Client: My target is the plasmid stabilisation system protein from Shewanella: MNNALEILYTEAFKADVKIAINWKSKVIGLAEARDLIKGLLRDIDNQIRLFPESGSQIDFVPIGVHYSALLKGDYRAVYKIEQDSSGKMTIYLLMFCHQRMDYQTLMRQRHMMKIMNK

The starting nanobody is: QVQLVESGGGLVQPGGSLRLSCAASGFNIGNRFMGWYRQAPGKQRELVARFIPGLFAEYADSVKGRFTISGDNAKNTVYLQMNSLKPEDTAVYYCNAGTFGRSPGANAPEYWGQGTQVTVSS

Predicted starting complex, target first:
């Protein structure tokens, strides 16, 4: 059985990364900000592939939705894990933000907006 | 079922340009790590360019400034614009859907196209 693990970069995650690069570039310059954040994403991707369930859990009580959060450097990636009946694991990278941001409130807001748009 | 189909190869004179296309099906290119590799006769397959569409691109030193990787999510197609072509660029070019962080093959599925021949000859 192939234990394939896919990591998917959602549009929301990619938009968050661009915002993070833009803000960091005001401090250390664009080239350095891109290199820094690219390196963090490589480390995040590597850790998830090795230990997909090692992130901190985020629980939303009303609907029981589970997300994971992983801190690398000054940034946090929020992701969810989906596993099918064959054991294939798909990781959705959902949010990327600076560690000072209240990522749990932001995830609740994004989740509530998804529900309301149904 | 994932499928990658390359096109746009051909014969071109030194200094010329070519645009390679890689039409993908079975997944969205915009949320995956995509790339171009090439293999010349008697040599190992080498990275040319790779990216997550809309974020980062990395290039082999030998092609920096001459080649550009890009994507069109609406057409689910990845491109390689090759300018200022040299005889050394002669190779079969392969499209790849692979991994960002680790070497190909570890805990991650890789998908390859059939390849398209690029020949740069005077």
């Amino acid at each position: 059985m192939n234990n394939a693990l896919e990591i998917l970069y959602t549009e929301a995650f990619k938009a968050d990364v661009k915002i993070a690069i833009n803000w960091k570039s005001k401090v250390i310059g664009l080239a350095e900000a891109r290199d820094l954040i690219k390196g963090l994403l490589r480390d995040i991707d590597n850790q998830i592939r090795l230990f997909p369930e090692s992130g901190s859990q985020i629980d939303f009580v009303p609907i029981g939705v589970h997300y994971s959060a992983l801190l690398k450097g000054d940034y946090r990636a929020v992701y969810k894990i989906e596993q099918d009946s064959s054991g294939k694991m798909t990781i959705y990278l959902l949010m990327f933000c600076h560690q000072r941001m209240d990522y749990q409130t932001l995830m609740r807001q994004r989740h509530m907006m998804k529900i309301m748009n149904k | 079922q994932v499928q990658l189909v390359e096109s746009g190869g051909g014969l071109v004179q030194p200094g010329g340009s070519l645009r390679l296309s890689c039409a993908a099906s079975g997944f969205n290119i915009g949320n995956r790590f995509m790339g171009w590799y090439r293999q010349a006769p008697g040599k190992q397959r080498e990275l040319v360019a790779r990216f997550i569409p809309g974020l980062f691109a990395e290039y082999a030193d030998s092609v920096k400034g001459r080649f550009t990787i890009s994507g069109d999510n609406a057409k689910n197609t990845v491109y390689l614009q090759m300018n200022s072509l040299k005889p050394e660029d002669t190779a079969v070019y392969y499209c790849n859907a692979g991994t960002f962080g680790r070497s190909p093959g570890a805990n991650a599925p890789e998908y390859w196209g059939q390849g398209t021949q690029v020949t740069v000859s005077s």

Where do they meet?

Consultant: With each chain numbered sequentially, CDR1 lies along the target strand around L8 and Y9. CDR2 meets helices bearing K14, V17, K38 and L41, while CDR3 reaches from target R42 and R49 to L5. All structures and outcomes here are computed, with no experimental confirmation.

Client: Taking that nanobody as the baseline, what does G54F do?

Consultant: Predicted affinity falls sharply. The backbone of G54 in CDR2 hydrogen-bonds to target K18, whereas the mutant cannot be placed reliably. A bulky ring may not fit so close to the helix.

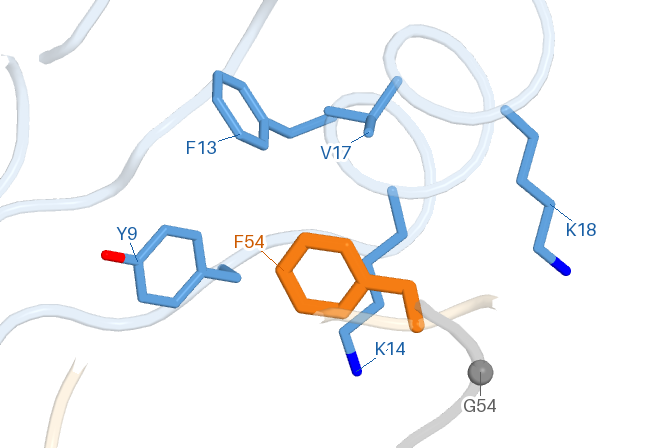
G54F near target Y9, F13, K14, V17 and K18, with the old side chain gray, the new one orange and target residues blue. Here and below, any dashes link polar atoms that lie close in one sampled model; a bond that most other predictions lack is treated as absent in the text.

Client: And I52L, also in CDR2?

Consultant: It is expected to enhance affinity and becomes the baseline. Leucine keeps isoleucine's contact with target Y9 and adds K14, perhaps because it branches farther from the backbone. Binder F33 also replaces N31 in packing against Y9.

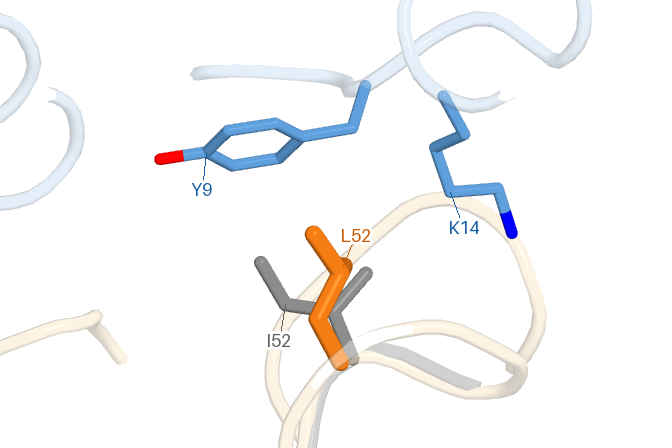
I52L beside target Y9 and K14.

Client: What about F100L in CDR3?

Consultant: Predicted affinity is about the same, so F100 stays. Leucine still rests against target K38, L41 and R42, though it loses D45. A smaller hydrophobic side chain apparently suffices.

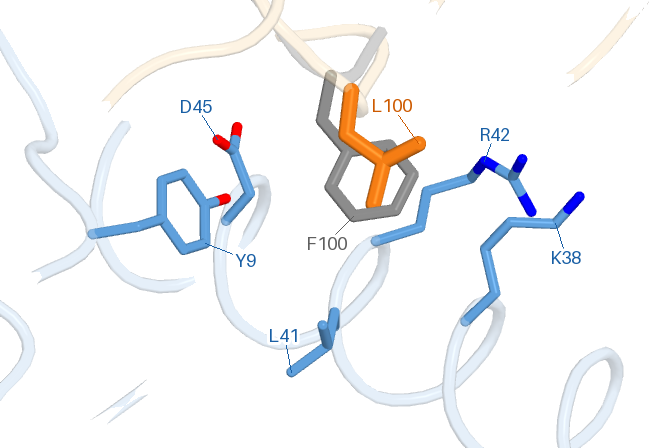
F100L among target Y9, K38, L41, R42 and D45.

Client: Suppose S31 replaces N31, alongside two other mutations: N31S, F33I and P109I?

Consultant: That design is a better predicted binder, and all three carry forward. In CDR1, S31 and I33 preserve the contacts at target L8 and Y9. In CDR3, I109 keeps proline's packing against target A4, L5 and E6, reaches K88 and adds a backbone hydrogen bond with L5. Binder R32 and F56 also pick up target L8 and I37, respectively. This design alone cannot apportion the credit.

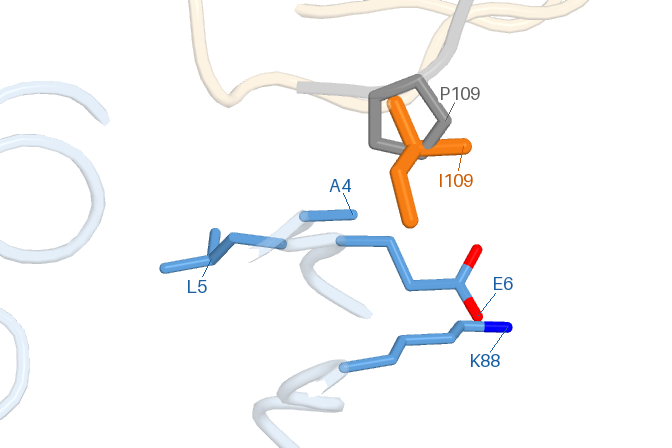
P109I beside target A4, L5, E6 and K88.

Client: How does P53I fare?

Consultant: Predicted affinity hardly moves, and P53 remains. Isoleucine trades a backbone hydrogen bond to target K14 for packing against Y9 and K14. Binder L52 shifts from those residues to K38, and F56 loses target V17, so gains and losses may cancel.

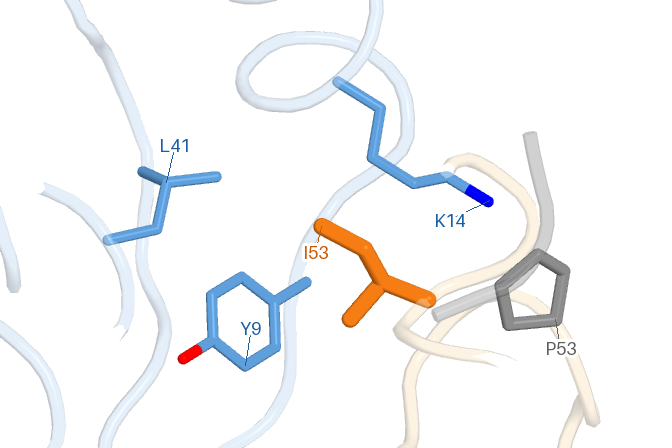
P53I near target Y9, K14 and L41, with the old binder overlaid on the new pose.

Client: What happens with I109L?

Consultant: It is a comparable predicted binder, so I109 stays. Leucine touches the same target residues and retains the backbone bond with L5, suggesting that the exact branching matters little here.

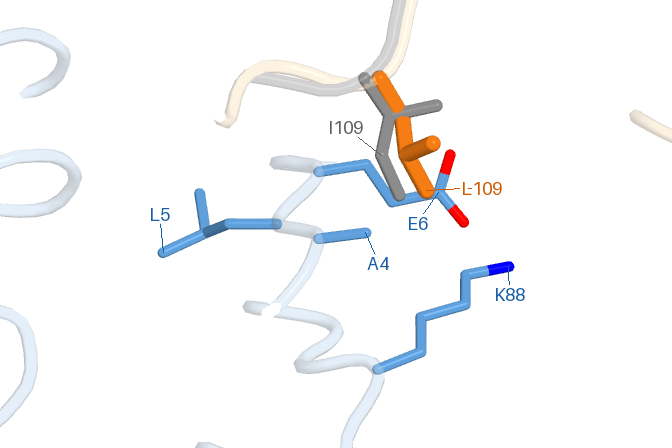
I109L with target A4, L5, E6 and K88.

Client: And G30D in CDR1?

Consultant: Expected affinity is essentially unchanged, and G30 is kept. Aspartate maintains the backbone hydrogen bond to target K14 and adds a salt bridge to it. The cost of pulling water away from both charges may offset their attraction.

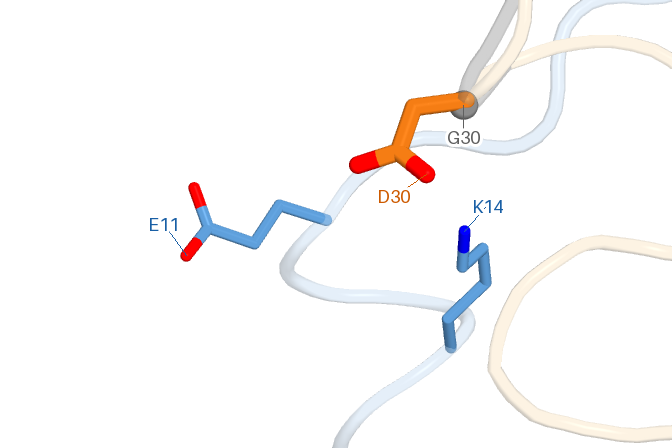
G30D near target E11 and K14.

Client: What does I109P do on its own?

Consultant: It is expected to reduce affinity, so isoleucine stays. Packing shrinks to target L5 alone, and both binder residues 109 and 107 lose their backbone bonds with it. Proline has no amide hydrogen to donate, which probably disrupts pairing with the strand. This suggests P109I contributes to the earlier gain.

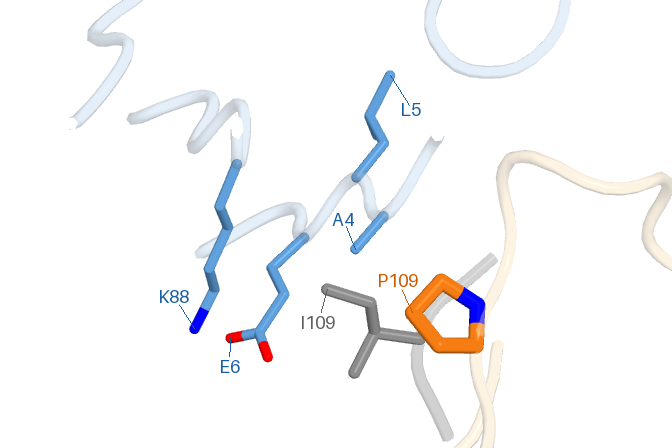
I109P alongside target A4, L5, E6 and K88.

Client: How about G54Y, L55R and F56A together?

Consultant: This is a far poorer predicted binder, with no dependable pose, and the baseline stands. There, G54 grazes target K18, L55 lies against K14, V17 and K18, and F56 covers a patch including V17, I21, I37 and L41. Crowding at 54, a positive charge near lysines and loss of the ring could each contribute.

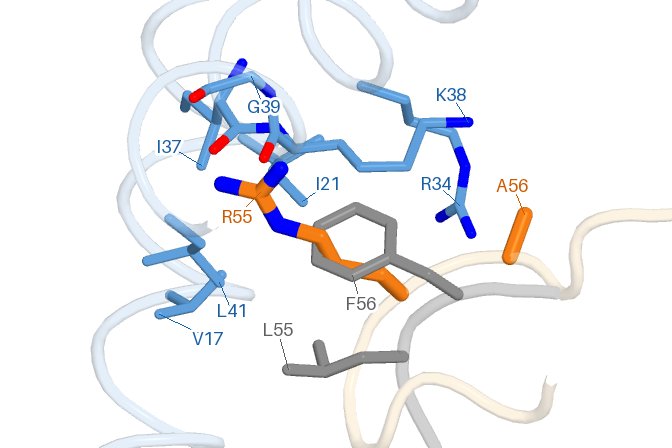
F56A and L55R overlaid on the baseline pose, near target V17, I21, R34, I37, K38 and L41.

Client: And S31N, L52I and P109 restored by I109P?

Consultant: Predicted affinity falls, so none is adopted. Position 31 keeps its contacts, but 52 loses target K14, and 109 loses E6, K88 and the backbone bond with L5. That agrees with the single mutations at 52 and 109.

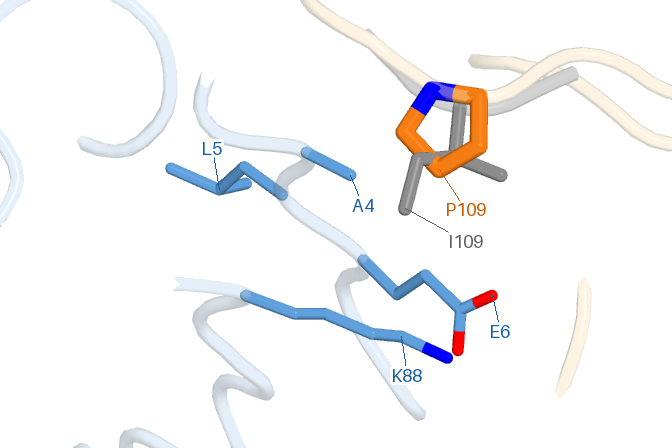
I109P from the combined design, with target A4, L5, E6 and K88.

Client: What does S31F change?

Consultant: Predicted affinity stays about level, and S31 remains. The ring adds target T10 to the existing L8 contact, while the backbone bond with Y9 persists. Asparagine, serine and phenylalanine all make that bond, so the backbone may matter most here.

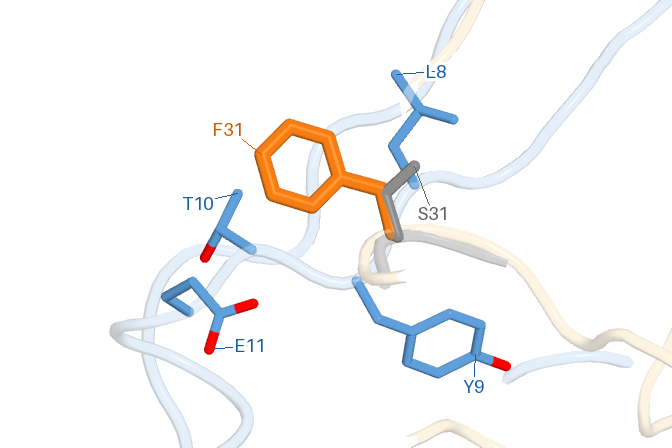
S31F beside target L8, Y9, T10 and E11.

Client: What of G30T, R32Y and R50F?

Consultant: Together they are expected to reduce affinity greatly and are dropped. In the baseline, G30 hydrogen-bonds to target K14, R32 forms a salt bridge with E6 and touches L8, and R50 sits near the like-charged R42. Losing the salt bridge may hurt, but without a trustworthy pose the cause stays open.

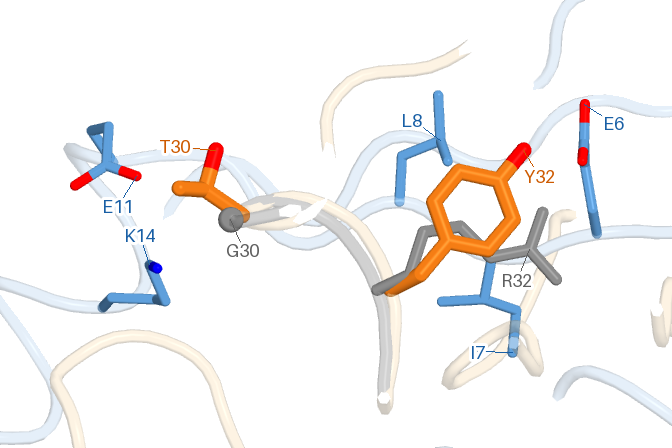
R32Y and G30T overlaid on the baseline pose, near target E6, I7, L8, E11 and K14.

Client: And F56Y with P104L and Y111F?

Consultant: That is expected to be a much weaker binder, so the baseline holds. Y56 retains target K38 and L41 but loses V17, I21, R34 and I37, and binder E58 loses its salt bridge with K38. In CDR3, position 104 has no lasting contact either way, and 111 loses its faint touch on target E6 and K88. The added hydroxyl may suit the hydrophobic patch poorly, though its effect is not isolated.

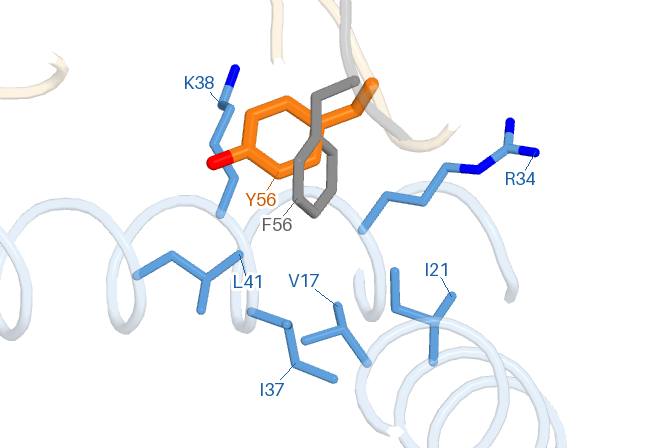
F56Y among target V17, I21, R34, I37, K38 and L41.

Client: How do G54P, F56E and S103I fare?

Consultant: Predicted affinity rises, making this the baseline. Where glycine only brushes target K18, P54 nestles against K14, V17 and K18. E56 gives up the ring's packing, makes a backbone hydrogen bond to target K38 and lies near the like-charged D35. Binder L55 moves from target K14 to K38 and L41, while L52 loses its packing and P53 its hydrogen bond at K14.

In CDR3, I103 reaches target N46, R49 and L50, where serine has no stable contact, and F100 gains a backbone bond to R42. The new packing may outweigh the losses, but no single mutation can be credited.

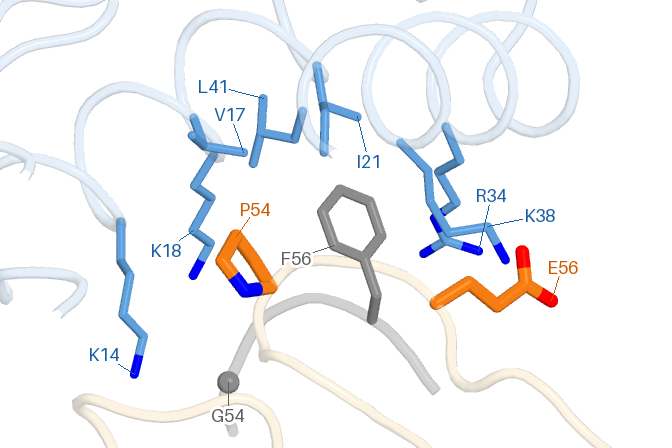
F56E and G54P with target K14, V17, K18, I21, R34, K38 and L41.

Client: What about T99S in CDR3?

Consultant: It is expected to bind about equally well, so T99 stays. Both residues lean on target R49, suggesting that threonine's methyl group adds little.

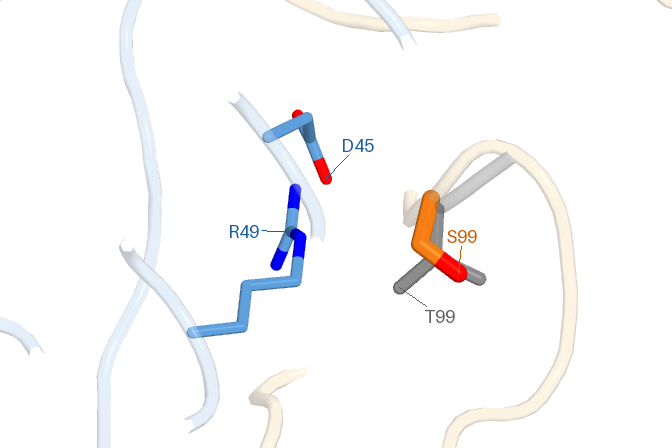
T99S near target D45 and R49.

Client: And R50H, P53K and G98Y?

Consultant: Predicted affinity falls steeply, and none is kept. In the baseline, R50 is near target R42, while P53 and G98 just skim K14 and R49, respectively. The mutant has no reliable placement, so repulsion between lysines and crowding by tyrosine are only possibilities.

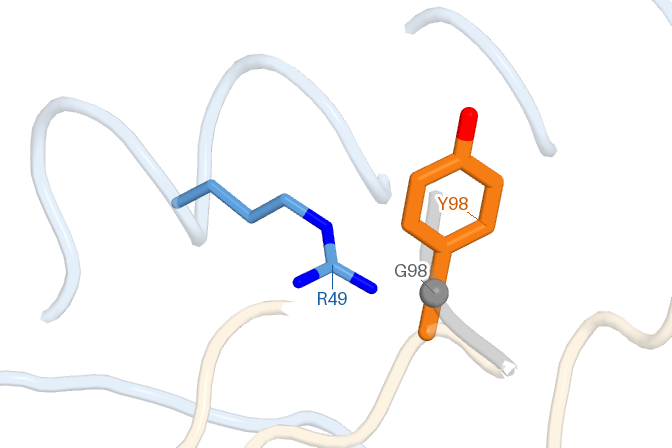
G98Y overlaid on the baseline pose, beside target R49.

Client: What does A108S do in CDR3?

Consultant: It gives a better predicted binder and is carried forward. Alanine scarcely reaches target L5 and R49, whereas serine rests against R49 and hydrogen-bonds to it. Giving that arginine a polar partner plausibly outweighs the contact lost between binder A106 and target L50.

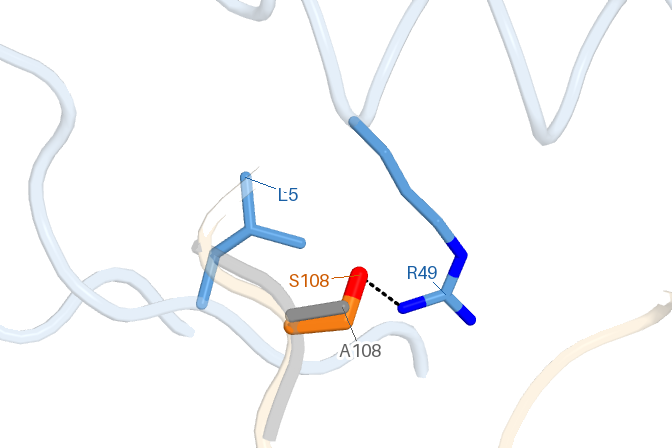
A108S with target L5 and R49.

Client: And L55G, E58R and F100E?

Consultant: That design is expected to be a far weaker binder and is set aside. It has no credible pose to inspect. In the baseline, L55 covers target K38 and L41, E58 forms a salt bridge with R42, and F100 lies against R42 and D45. The mutations remove hydrophobic surface and could put like charges beside both R42 and D45.

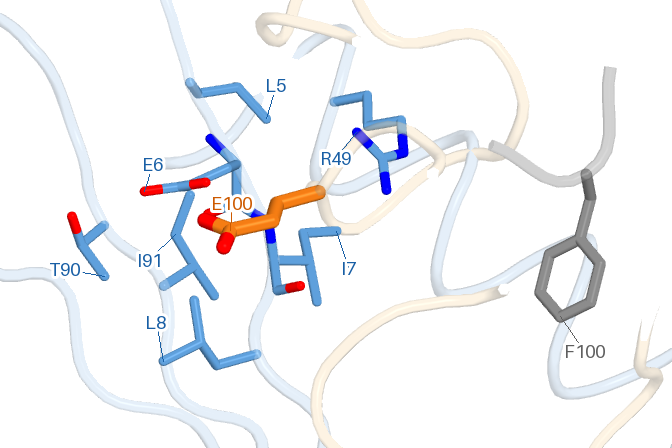
F100E overlaid on the baseline pose, with target L5, E6, I7, L8, R49, T90 and I91.

Client: Which design comes out best overall?

Consultant: The one carrying N31S, F33I, I52L, G54P, F56E, S103I, A108S and P109I. It is a far better predicted binder than the start, with a confidently modelled interface in which E56 now forms a salt bridge with target R34.

Its sequence is: QVQLVESGGGLVQPGGSLRLSCAASGFNIGSRIMGWYRQAPGKQRELVARFLPPLEAEYADSVKGRFTISGDNAKNTVYLQMNSLKPEDTAVYYCNAGTFGRIPGANSIEYWGQGTQVTVSS

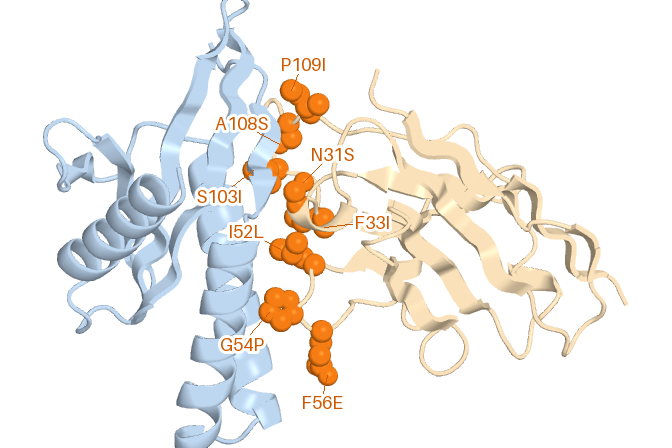
The whole final complex, with the target pale blue, the binder pale orange and side chains that differ from the start as orange spheres.

Client: So what does this target want from a binder?

Consultant: The predictions favor backbone pairing with its strand, from binder position 31 to target Y9 and from 107 and 109 to L5. Position 31 tolerates varied side chains, while 109 suits isoleucine or leucine over proline.

They also favor hydrophobic packing: leucine at 52 on target Y9, and phenylalanine or leucine at 100 on R42. Binder P54 against target V17, L55 against L41 and I103 against L50 are supported as a set, together with E56. Around these sit polar partners: binder R32 for target E6, E56 for R34, E58 for R42 and S108 for R49. Extra contacts at 30 or 31 bring no clear predicted gain.

The predictions argue most directly against phenylalanine at 54 and proline at 109. With less certainty about the individual causes, they also disfavor combinations that strip hydrophobic packing without replacing it, or that remove the charge pairs at binder positions 32 and 58.